Biochemist: The target's only cysteine sits on a helix, surrounded by charged side chains. What is the protein, and what faces that patch?

Structural biologist: It is a CARD domain-containing protein from Ignisphaera aggregans, possibly just one domain, and the binder is an antibody Fv. Every structure and outcome here is a model's prediction, plausible but untested by experiment.

Biochemist: The target sequence is: MVKRKRDRLSILFDILKALSEEPQNPTKLAVLVNMPYDRLKKILDELVEKGLLQYEEQGRVRIYSLSKDGCKVYEELRRVRKVLQDYGLLD

The starting antibody, numbered sequentially along each chain, is: VH: EVQLVQSGAEVKKPGESLKISCKGSGYTFTYFYIGWVRQMPGKGLEWMGIINAKDLSTRYSPSFQGQVTISADKSISTAYLQWSSLKASDTAMYYCAREMYNRDAFEFWGQGTLVTVSS VL: DIVMTQSPDSLAVSLGERATINCKSSQSVYDSKDGLNDLAWYQQKPGQPPKLLIYWADIQLSGVPDRFSGSGSGTDFTLTISSLQAEDVAVYYCQQSYNDPWTFGQGTKVEIK

Computed backbone of the complex, before any changes:
């Protein structure tokens, strides 16, 4: 197997980036961030507990979104990634 | 790709009614507010109000409260701005714009609808 | 209503030079709950809709050139174009979203000297 595993920071960034664009159900989010549902669910639960995400129930489906704090964290990550990319230290 | 496409330019007479449209695509329409912004010829930008596309609730600038109606049809992802009786002073460019999620700024804008009201 | 006042009303700057636009609100647009200023900057070129450049006073929208930066807090805000390019000729607006109605500044026209 030659497939590279994303580190935790990259996974967090991908989730926050997708949710910064619009709210998502976890099934669609799993596809957007290329992650198995069960693994994504554990991360989403943690992010809600820490106040970076929130969700609303629509029938039997949760719709996740960034809280204001989650938006702030995403923007800080995006800024840092841009700086590193400008120096050629990230792809 | 997120797009907002507005209905075409209108030439009207005072007292006529008008309803202009703003069709959203490339995103989930019901997750966002749509705002309307007026720009009178040679003037700046004026926030008219917004509609929550999920529950259709509206907020109006006091300057436009009772002067226009903001509405939406979720089934066709379209927001509307309408007048029951146009005045010459309604001559302006009208933009619809979608808020950037949870950031209270207008990220995506329609191309504008020019409304000309003259006798 | 929160009145947004920009200065100057118009500005002529040589290519490659720095342009500075100021925006003052009649009351603070700083939200102490989240530590953010509810202040945005837009660019509008003739015949085009406005384009968002900066939100939360100093956050550059993705895809906006690095030469555009925002600063300030509370009631006093600045948009800086570090090296003016020909395509930057436009009218620039600040906007507060702290209170309804949301209000724009009167605009600052930027031209090549």
């Amino acid at each position: 197997m030659v497939k590279r595993k994303r580190d935790r920071l990259s996974i967090l960034f991908d989730i926050l980036k997708a949710l910064s664009e619009e709210p998502q159900n976890p099934t669609k989010l799993a596809v957007l961030v290329n992650m198995p549902y069960d693994r994504l669910k554990k991360i989403l639960d943690e992010l809600v507990e820490k106040g970076l995400l929130q969700y609303e129930e629509q029938g039997r489906v949760r719709i996740y979104s960034l809280s204001k704090d989650g938006c702030k964290v995403y923007e800080e990550l995006r800024r840092v990634r841009k700086v590193l990319q400008d120096y050629g230290l990230l792809d | 790709e997120v797009q907002l496409v507005q209905s075409g330019a209108e030439v009207k007479k005072p007292g006529e009614s008008l309803k202009i449209s703003c069709k959203g695509s490339g995103y989930t329409f019901t997750y966002f507010y749509i705002g309307w912004v007026r720009q009178m010829p040679g003037k700046g930008l004026e926030w008219m109000g917004i509609i929550n596309a999920k529950d259709l609730s509206t907020r109006y600038s006091p300057s436009f409260q009772g002067q226009v109606t903001i509405s939406a049809d979720k089934s066709i992802s379209t927001a509307y701005l309408q007048w029951s009786s146009l005045k010459a002073s309604d001559t302006a460019m009208y933009y619809c714009a979608r808020e950037m999620y949870n950031r209270d700024a207008f990220e995506f804008w329609g191309q504008g609808t020019l409304v000309t009201v003259s006798s | 209503d929160i009145v947004m006042t920009q200065s100057p009303d118009s500005l002529a700057v040589s290519l490659g030079e720095r342009a500075t636009i100021n925006c003052k609100s009649s009351q603070s647009v700083y939200d102490s709950k989240d530590g953010l200023n509810d202040l945005a900057w837009y660019q509008q070129k003739p015949g085009q809709p406005p384009k968002l450049l900066i939100y939360w006073a100093d956050i550059q929208l993705s895809g906006v050139p690095d030469r555009f930066s925002g600063s300030g807090s509370g009631t006093d805000f600045t948009l800086t174009i570090s090296s003016l390019q020909a395509e930057d000729v436009a009218v620039y607006y600040c906007q507060q979203s702290y209170n309804d109605p949301w209000t724009f500044g009167q605009g600052t026209k930027v031209e090549i000297k």

How do they meet?

Structural biologist: I label antibody residues VH or VL; the rest are the target's. CDR-H1 lies against the loop at Glu22 and Pro23, while CDR-H3 reaches Ser65, Leu66 and Cys71. VL follows the cysteine's helix, past Lys68, Lys72, Glu75, Arg78 and Lys82.

Biochemist: What comes of changing VH tyrosine 31 to phenylalanine, VH arginine 98 to threonine and VL tyrosine 55 to proline?

Structural biologist: A large predicted loss, with no reliable placement of the antibody. VH Tyr31 in CDR-H1 originally rests on Glu22 and Pro23, VH Arg98 at the base of CDR-H3 grazes Glu21, and framework VL Tyr55 hydrogen-bonds to Glu75. Proline could distort the framework, but these changes cannot be separated.

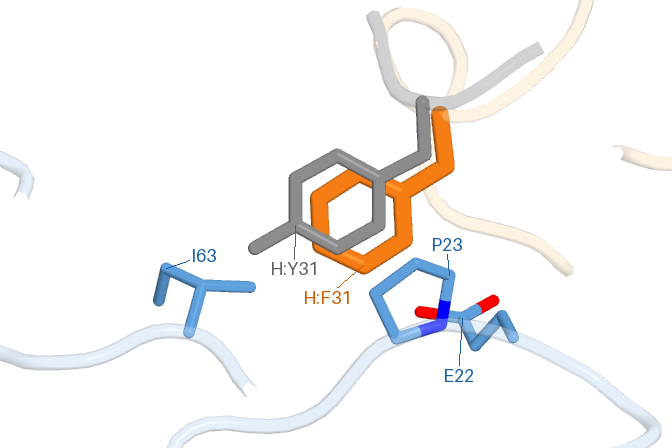
VH tyrosine 31 to phenylalanine, overlaid on the earlier pose near Glu22, Pro23 and Ile63, with the old side chain gray, the new orange and target residues blue. Dashes in these pictures mark polar contacts in a single prediction; the description keeps to bonds found in a majority of the models.

Biochemist: And VH arginine 98 to glycine, alone?

Structural biologist: That is predicted to be strongly deleterious, again without a dependable pose. Losing a faint contact with Glu21 hardly explains it. The arginine may support the shape of CDR-H3, which flexible glycine would do poorly.

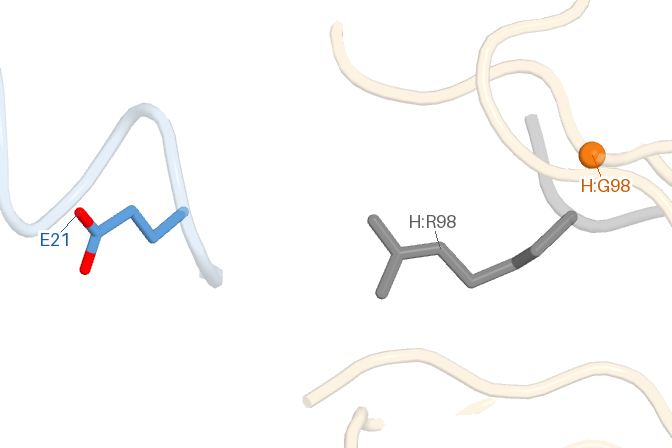
VH arginine 98 to glycine, beside Glu21.

Biochemist: What about VH tyrosine 31 to histidine, VL tyrosine 55 to methionine and VL isoleucine 59 to leucine?

Structural biologist: Together they are predicted to be neutral, so the starting design stays. VH His31 keeps the packing on Glu22 and Pro23 and adds a hydrogen bond to Glu22. VL Met55 still lies against Glu75 but loses the hydrogen bond. In CDR-L2, VL Leu59 keeps its Glu75 contact and also reaches Arg79. Gains and losses may cancel.

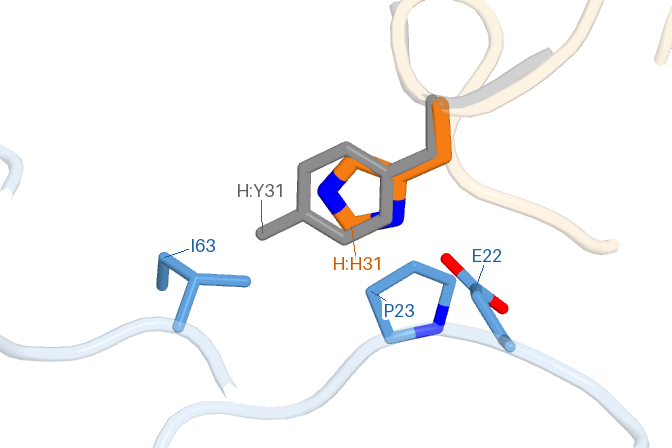
VH tyrosine 31 to histidine, with Glu22, Pro23 and Ile63.

Biochemist: Within CDR-H3, how does VH asparagine 102 to aspartate fare?

Structural biologist: It is a far poorer predicted binder, and the model settles on no trustworthy pose. The asparagine hydrogen-bonds to the backbone of Leu66. Aspartate is similar in shape but lacks the amide's donor group, and its charge would probably be costly to bury there.

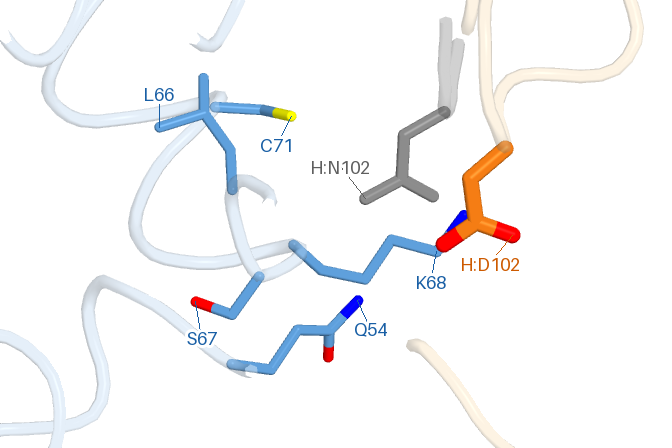
VH asparagine 102 to aspartate, among Leu66, Ser67, Lys68 and Cys71.

Biochemist: Next door, what does VH tyrosine 101 to proline do?

Structural biologist: The modelled interaction gets stronger, making this the best design so far. Tyrosine packs against Pro23 and Ser65 and hydrogen-bonds to the serine, whereas proline only brushes Pro23 and Cys71. VH Phe32 gains contact with Pro23, but VH Arg103 loses its salt bridge to Glu75. The contacts alone don't account for the gain; proline may stiffen the loop in a suitable shape.

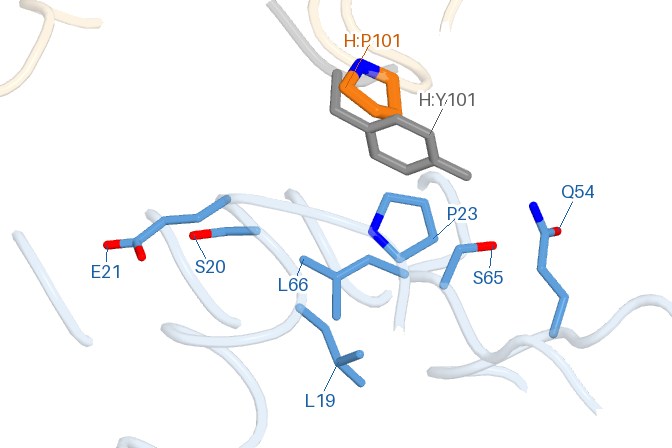
VH tyrosine 101 to proline, near Pro23, Ser65 and Leu66.

Biochemist: With that proline kept, what of VH phenylalanine 32 to leucine plus VH arginine 103 to phenylalanine?

Structural biologist: The pair is predicted to bind much worse, with no credible pose. VH Phe32 had covered Glu22 and Pro23, while VH Arg103 in CDR-H3 lay against Ser20 and Cys71 and hydrogen-bonded to the Ser20 backbone. Leucine lacks the flat ring, and phenylalanine's side chain cannot donate that bond. Either could be responsible.

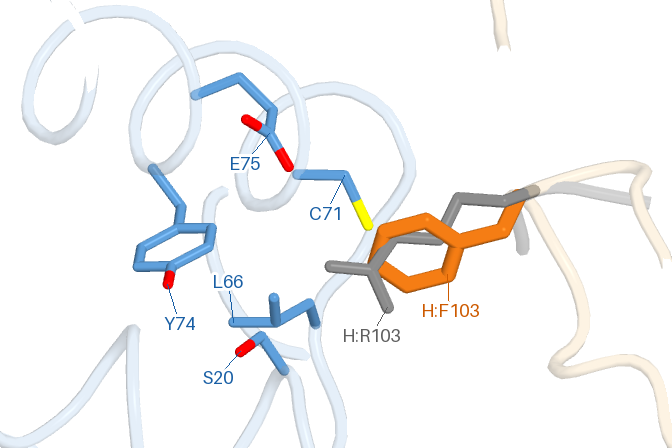
VH arginine 103 to phenylalanine, with Ser20, Cys71 and Glu75.

Biochemist: Over in CDR-L2, what about VL leucine 61 to glutamine?

Structural biologist: That is a predicted loss. Leucine has no persistent target contact, and glutamine merely skims Arg78, so the interface offers little explanation. The leucine may help local packing within the antibody.

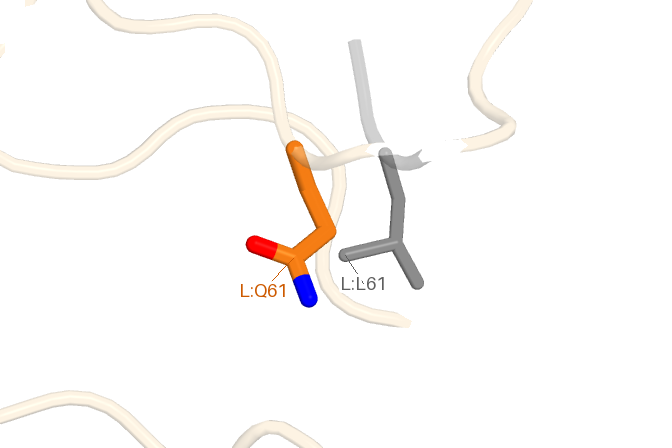
VL leucine 61 to glutamine, with no target residue close enough to draw.

Biochemist: What happens with VH tyrosine 31 to tryptophan?

Structural biologist: It is predicted to bind worse. In the best design so far, tyrosine contacts Glu22, Pro23 and Ile63. Tryptophan keeps Pro23 and Ile63 but gives up Glu22, suggesting that the larger ring fits this loop less well. The VH Arg103 salt bridge to Glu75 returns, without making up the difference.

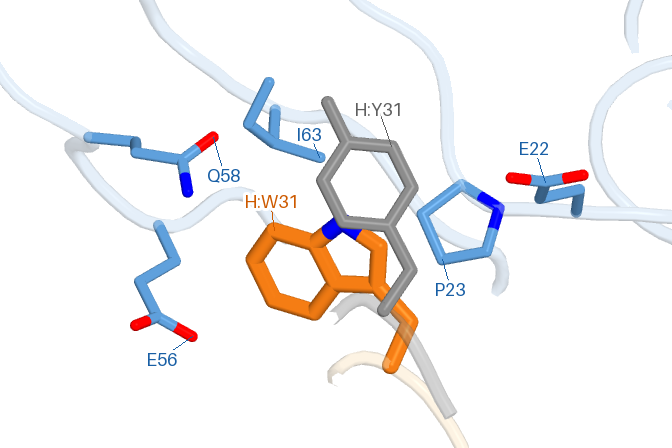
VH tyrosine 31 to tryptophan, by Glu22, Pro23 and Ile63.

Biochemist: And VH asparagine 102 to leucine with VL tyrosine 55 to isoleucine?

Structural biologist: This variant is a better predicted binder and becomes the best design so far. VH Leu102 trades the Leu66 hydrogen bond for packing against Ser67, Lys68 and Cys71, where cysteine and the lysine's carbon chain offer nonpolar surface. VL Ile55 loses the hydrogen bond to Glu75 and hardly reaches it, but VL Trp56 now packs there and VH Arg103 regains its salt bridge. Meanwhile VH Arg103 loses its Ser20 hydrogen bond, and VH Phe32 leaves Pro23. The credit belongs to the pair.

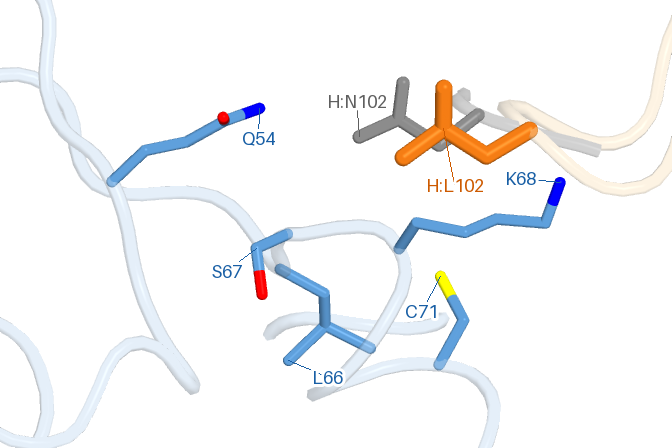
VH asparagine 102 to leucine, with Leu66, Ser67, Lys68 and Cys71.

Biochemist: From there, what does VH leucine 102 to threonine do?

Structural biologist: The modelled interaction gets weaker. Leucine's firm packing gives way to glancing contacts with Gln54, Leu66, Ser67, Lys68 and Cys71, and VL Trp56 comes off Glu75. Threonine is shorter and more polar, so this isolated change suggests that nonpolar bulk helps here.

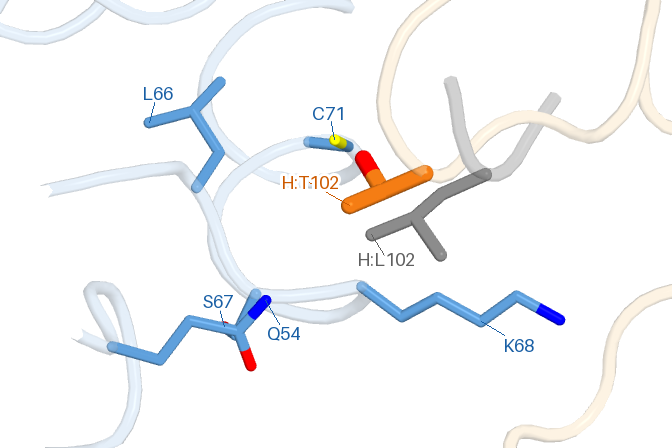
VH leucine 102 to threonine, near Gln54, Ser67, Lys68 and Cys71.

Biochemist: How about VH tyrosine 27 to arginine and VH proline 101 to leucine?

Structural biologist: Predicted binding falls sharply. In CDR-H1, VH Tyr27 lightly touches Glu22, but arginine finds no lasting partner. VH Leu101 brushes Leu19, Ser20, Glu22, Pro23 and Cys71, where proline had only grazed Cys71. VH Thr28 loses its backbone hydrogen bond to Glu22, and VH Tyr31 leaves Glu22 while gaining a hydrogen bond to Gln58. Either change may have shifted CDR-H1.

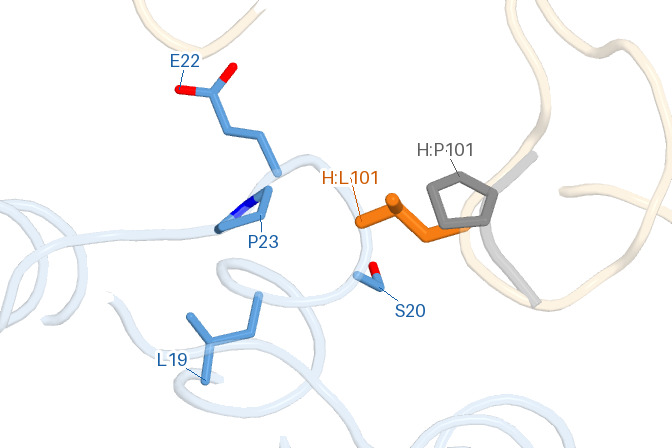
VH proline 101 to leucine, beside Leu19, Ser20, Glu22 and Pro23.

Biochemist: What is the effect of VH phenylalanine 32 to tryptophan?

Structural biologist: It is predicted to be highly deleterious. Tryptophan keeps the packing on Glu22 and adds Glu21, and the VH Leu102 backbone gains a hydrogen bond to Lys68. These added contacts leave the loss unexplained, though the bigger ring might crowd the antibody's own loops.

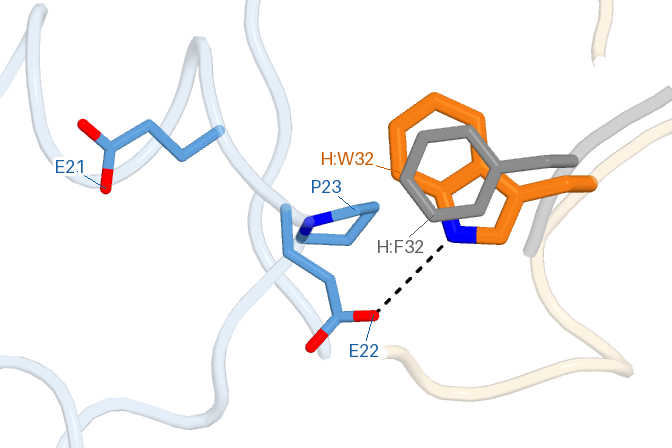
VH phenylalanine 32 to tryptophan, with Glu21, Glu22 and Pro23.

Biochemist: What about VH threonine 30 to lysine, VH tyrosine 33 to proline and VL glycine 35 to lysine?

Structural biologist: They are predicted to be beneficial, and all carry forward into the best design so far. None of the old residues, in CDR-H1 and CDR-L1, contacts the target steadily, and afterwards only VH Lys30 just reaches Gln58. Loop shape or overall charge might matter, but the contacts reveal no cause and no single change can be credited.

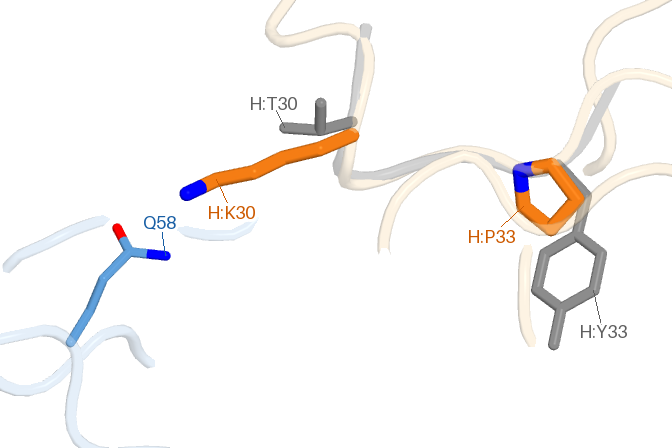
VH threonine 30 to lysine and VH tyrosine 33 to proline, with Gln58.

Biochemist: And VH tyrosine 27 to alanine, VH arginine 103 to histidine and VL leucine 61 to tyrosine?

Structural biologist: A large predicted loss, and no convincing pose. VH Tyr27 and VL Leu61 had only faint contacts, with Glu22 and Arg78 respectively. VH Arg103 had packed on Cys71 and paired with Glu75, which shorter, mostly uncharged histidine would struggle to match. That is a plausible cause, though not an isolated one.

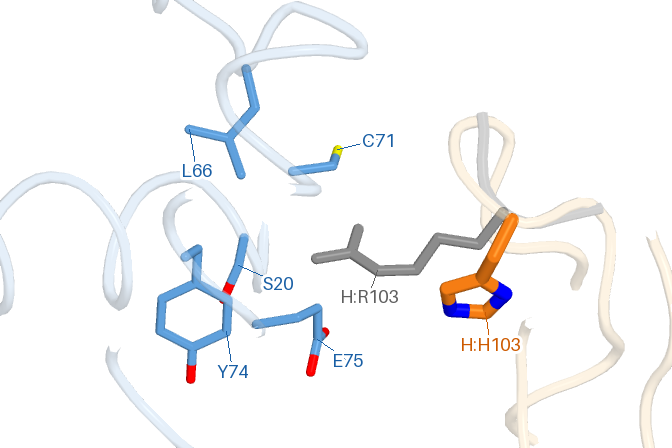
VH arginine 103 to histidine, overlaid on the earlier pose near Cys71, Tyr74 and Glu75.

Biochemist: In CDR-H2, what does VH serine 57 to glycine do?

Structural biologist: Predicted binding is essentially unchanged, and the serine stays. Neither residue makes a steady target contact, consistent with a position outside the interface.

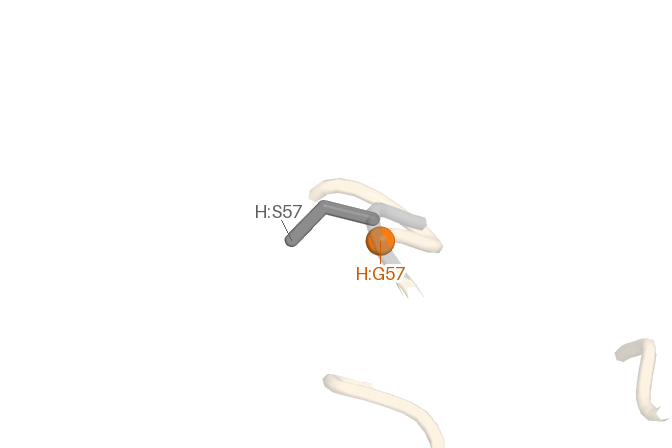
VH serine 57 to glycine, with no target residue near enough to show.

Biochemist: What of VH tyrosine 31 to phenylalanine, VH phenylalanine 32 to isoleucine and VL leucine 36 to tryptophan?

Structural biologist: The modelled interaction gets much weaker. VH Phe31 keeps Pro23 but exchanges Glu22 for Ile63, while VH Ile32 still meets Glu22, now without a ring. In CDR-L1, VL Trp36 adds Lys68 to the leucine's contact with Lys72, and VL Trp56 loses Lys68, perhaps displaced. Any of these could contribute.

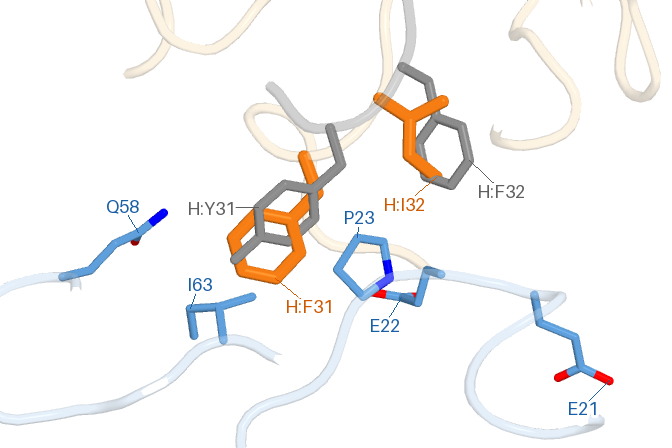
VH tyrosine 31 to phenylalanine and VH phenylalanine 32 to isoleucine, near Glu22, Pro23 and Ile63.

Biochemist: Which design is best overall?

Structural biologist: The one with VH Lys30, Pro33, Pro101 and Leu102, plus VL Lys35 and Ile55. It is predicted to bind far better than the start, with a confidently modelled interface.

Its sequence is: VH: EVQLVQSGAEVKKPGESLKISCKGSGYTFKYFPIGWVRQMPGKGLEWMGIINAKDLSTRYSPSFQGQVTISADKSISTAYLQWSSLKASDTAMYYCAREMPLRDAFEFWGQGTLVTVSS VL: DIVMTQSPDSLAVSLGERATINCKSSQSVYDSKDKLNDLAWYQQKPGQPPKLLIIWADIQLSGVPDRFSGSGSGTDFTLTISSLQAEDVAVYYCQQSYNDPWTFGQGTKVEIK

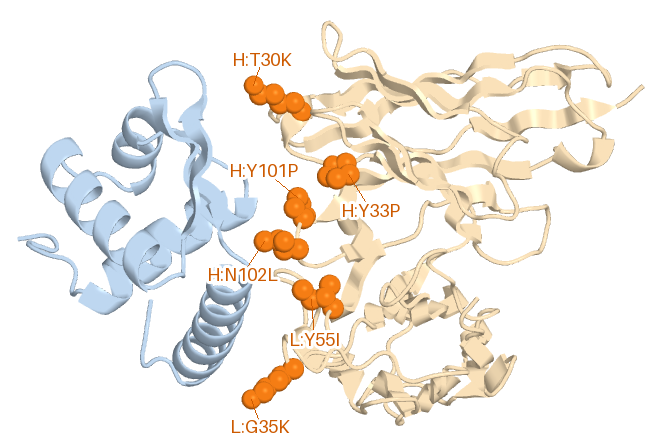
The final complex, with the target pale blue, the binder pale orange and side chains that differ from the start as orange spheres.

Biochemist: So what does this target want from a binder?

Structural biologist: The predictions favor nonpolar packing around Cys71, with polar partners nearby. That means leucine at VH 102 against Ser67, Lys68 and Cys71, proline at VH 101, and a long cation at VH 103 reaching Glu75. At Glu22 and Pro23, they favor hydrogen bonding from VH Thr28 and single aromatic rings at VH 31 and 32.

Along the helix, VL Trp56, Leu36 and Ile59 supply packing, and the VL Gln60 backbone hydrogen-bonds to Arg78. VL Asp34 pairs with Lys68, VL Asp66 with Lys82, and, on a target strand, Glu56 meets VH Lys54. These contacts persist, though their individual worth is untested.

The predictions disfavor tryptophan at VH 31 or 32, aspartate or threonine at VH 102, glycine at VH 98 and glutamine at VL 61. Extra contacts alone do not ensure a predicted gain, and residues that hardly meet the target can still matter.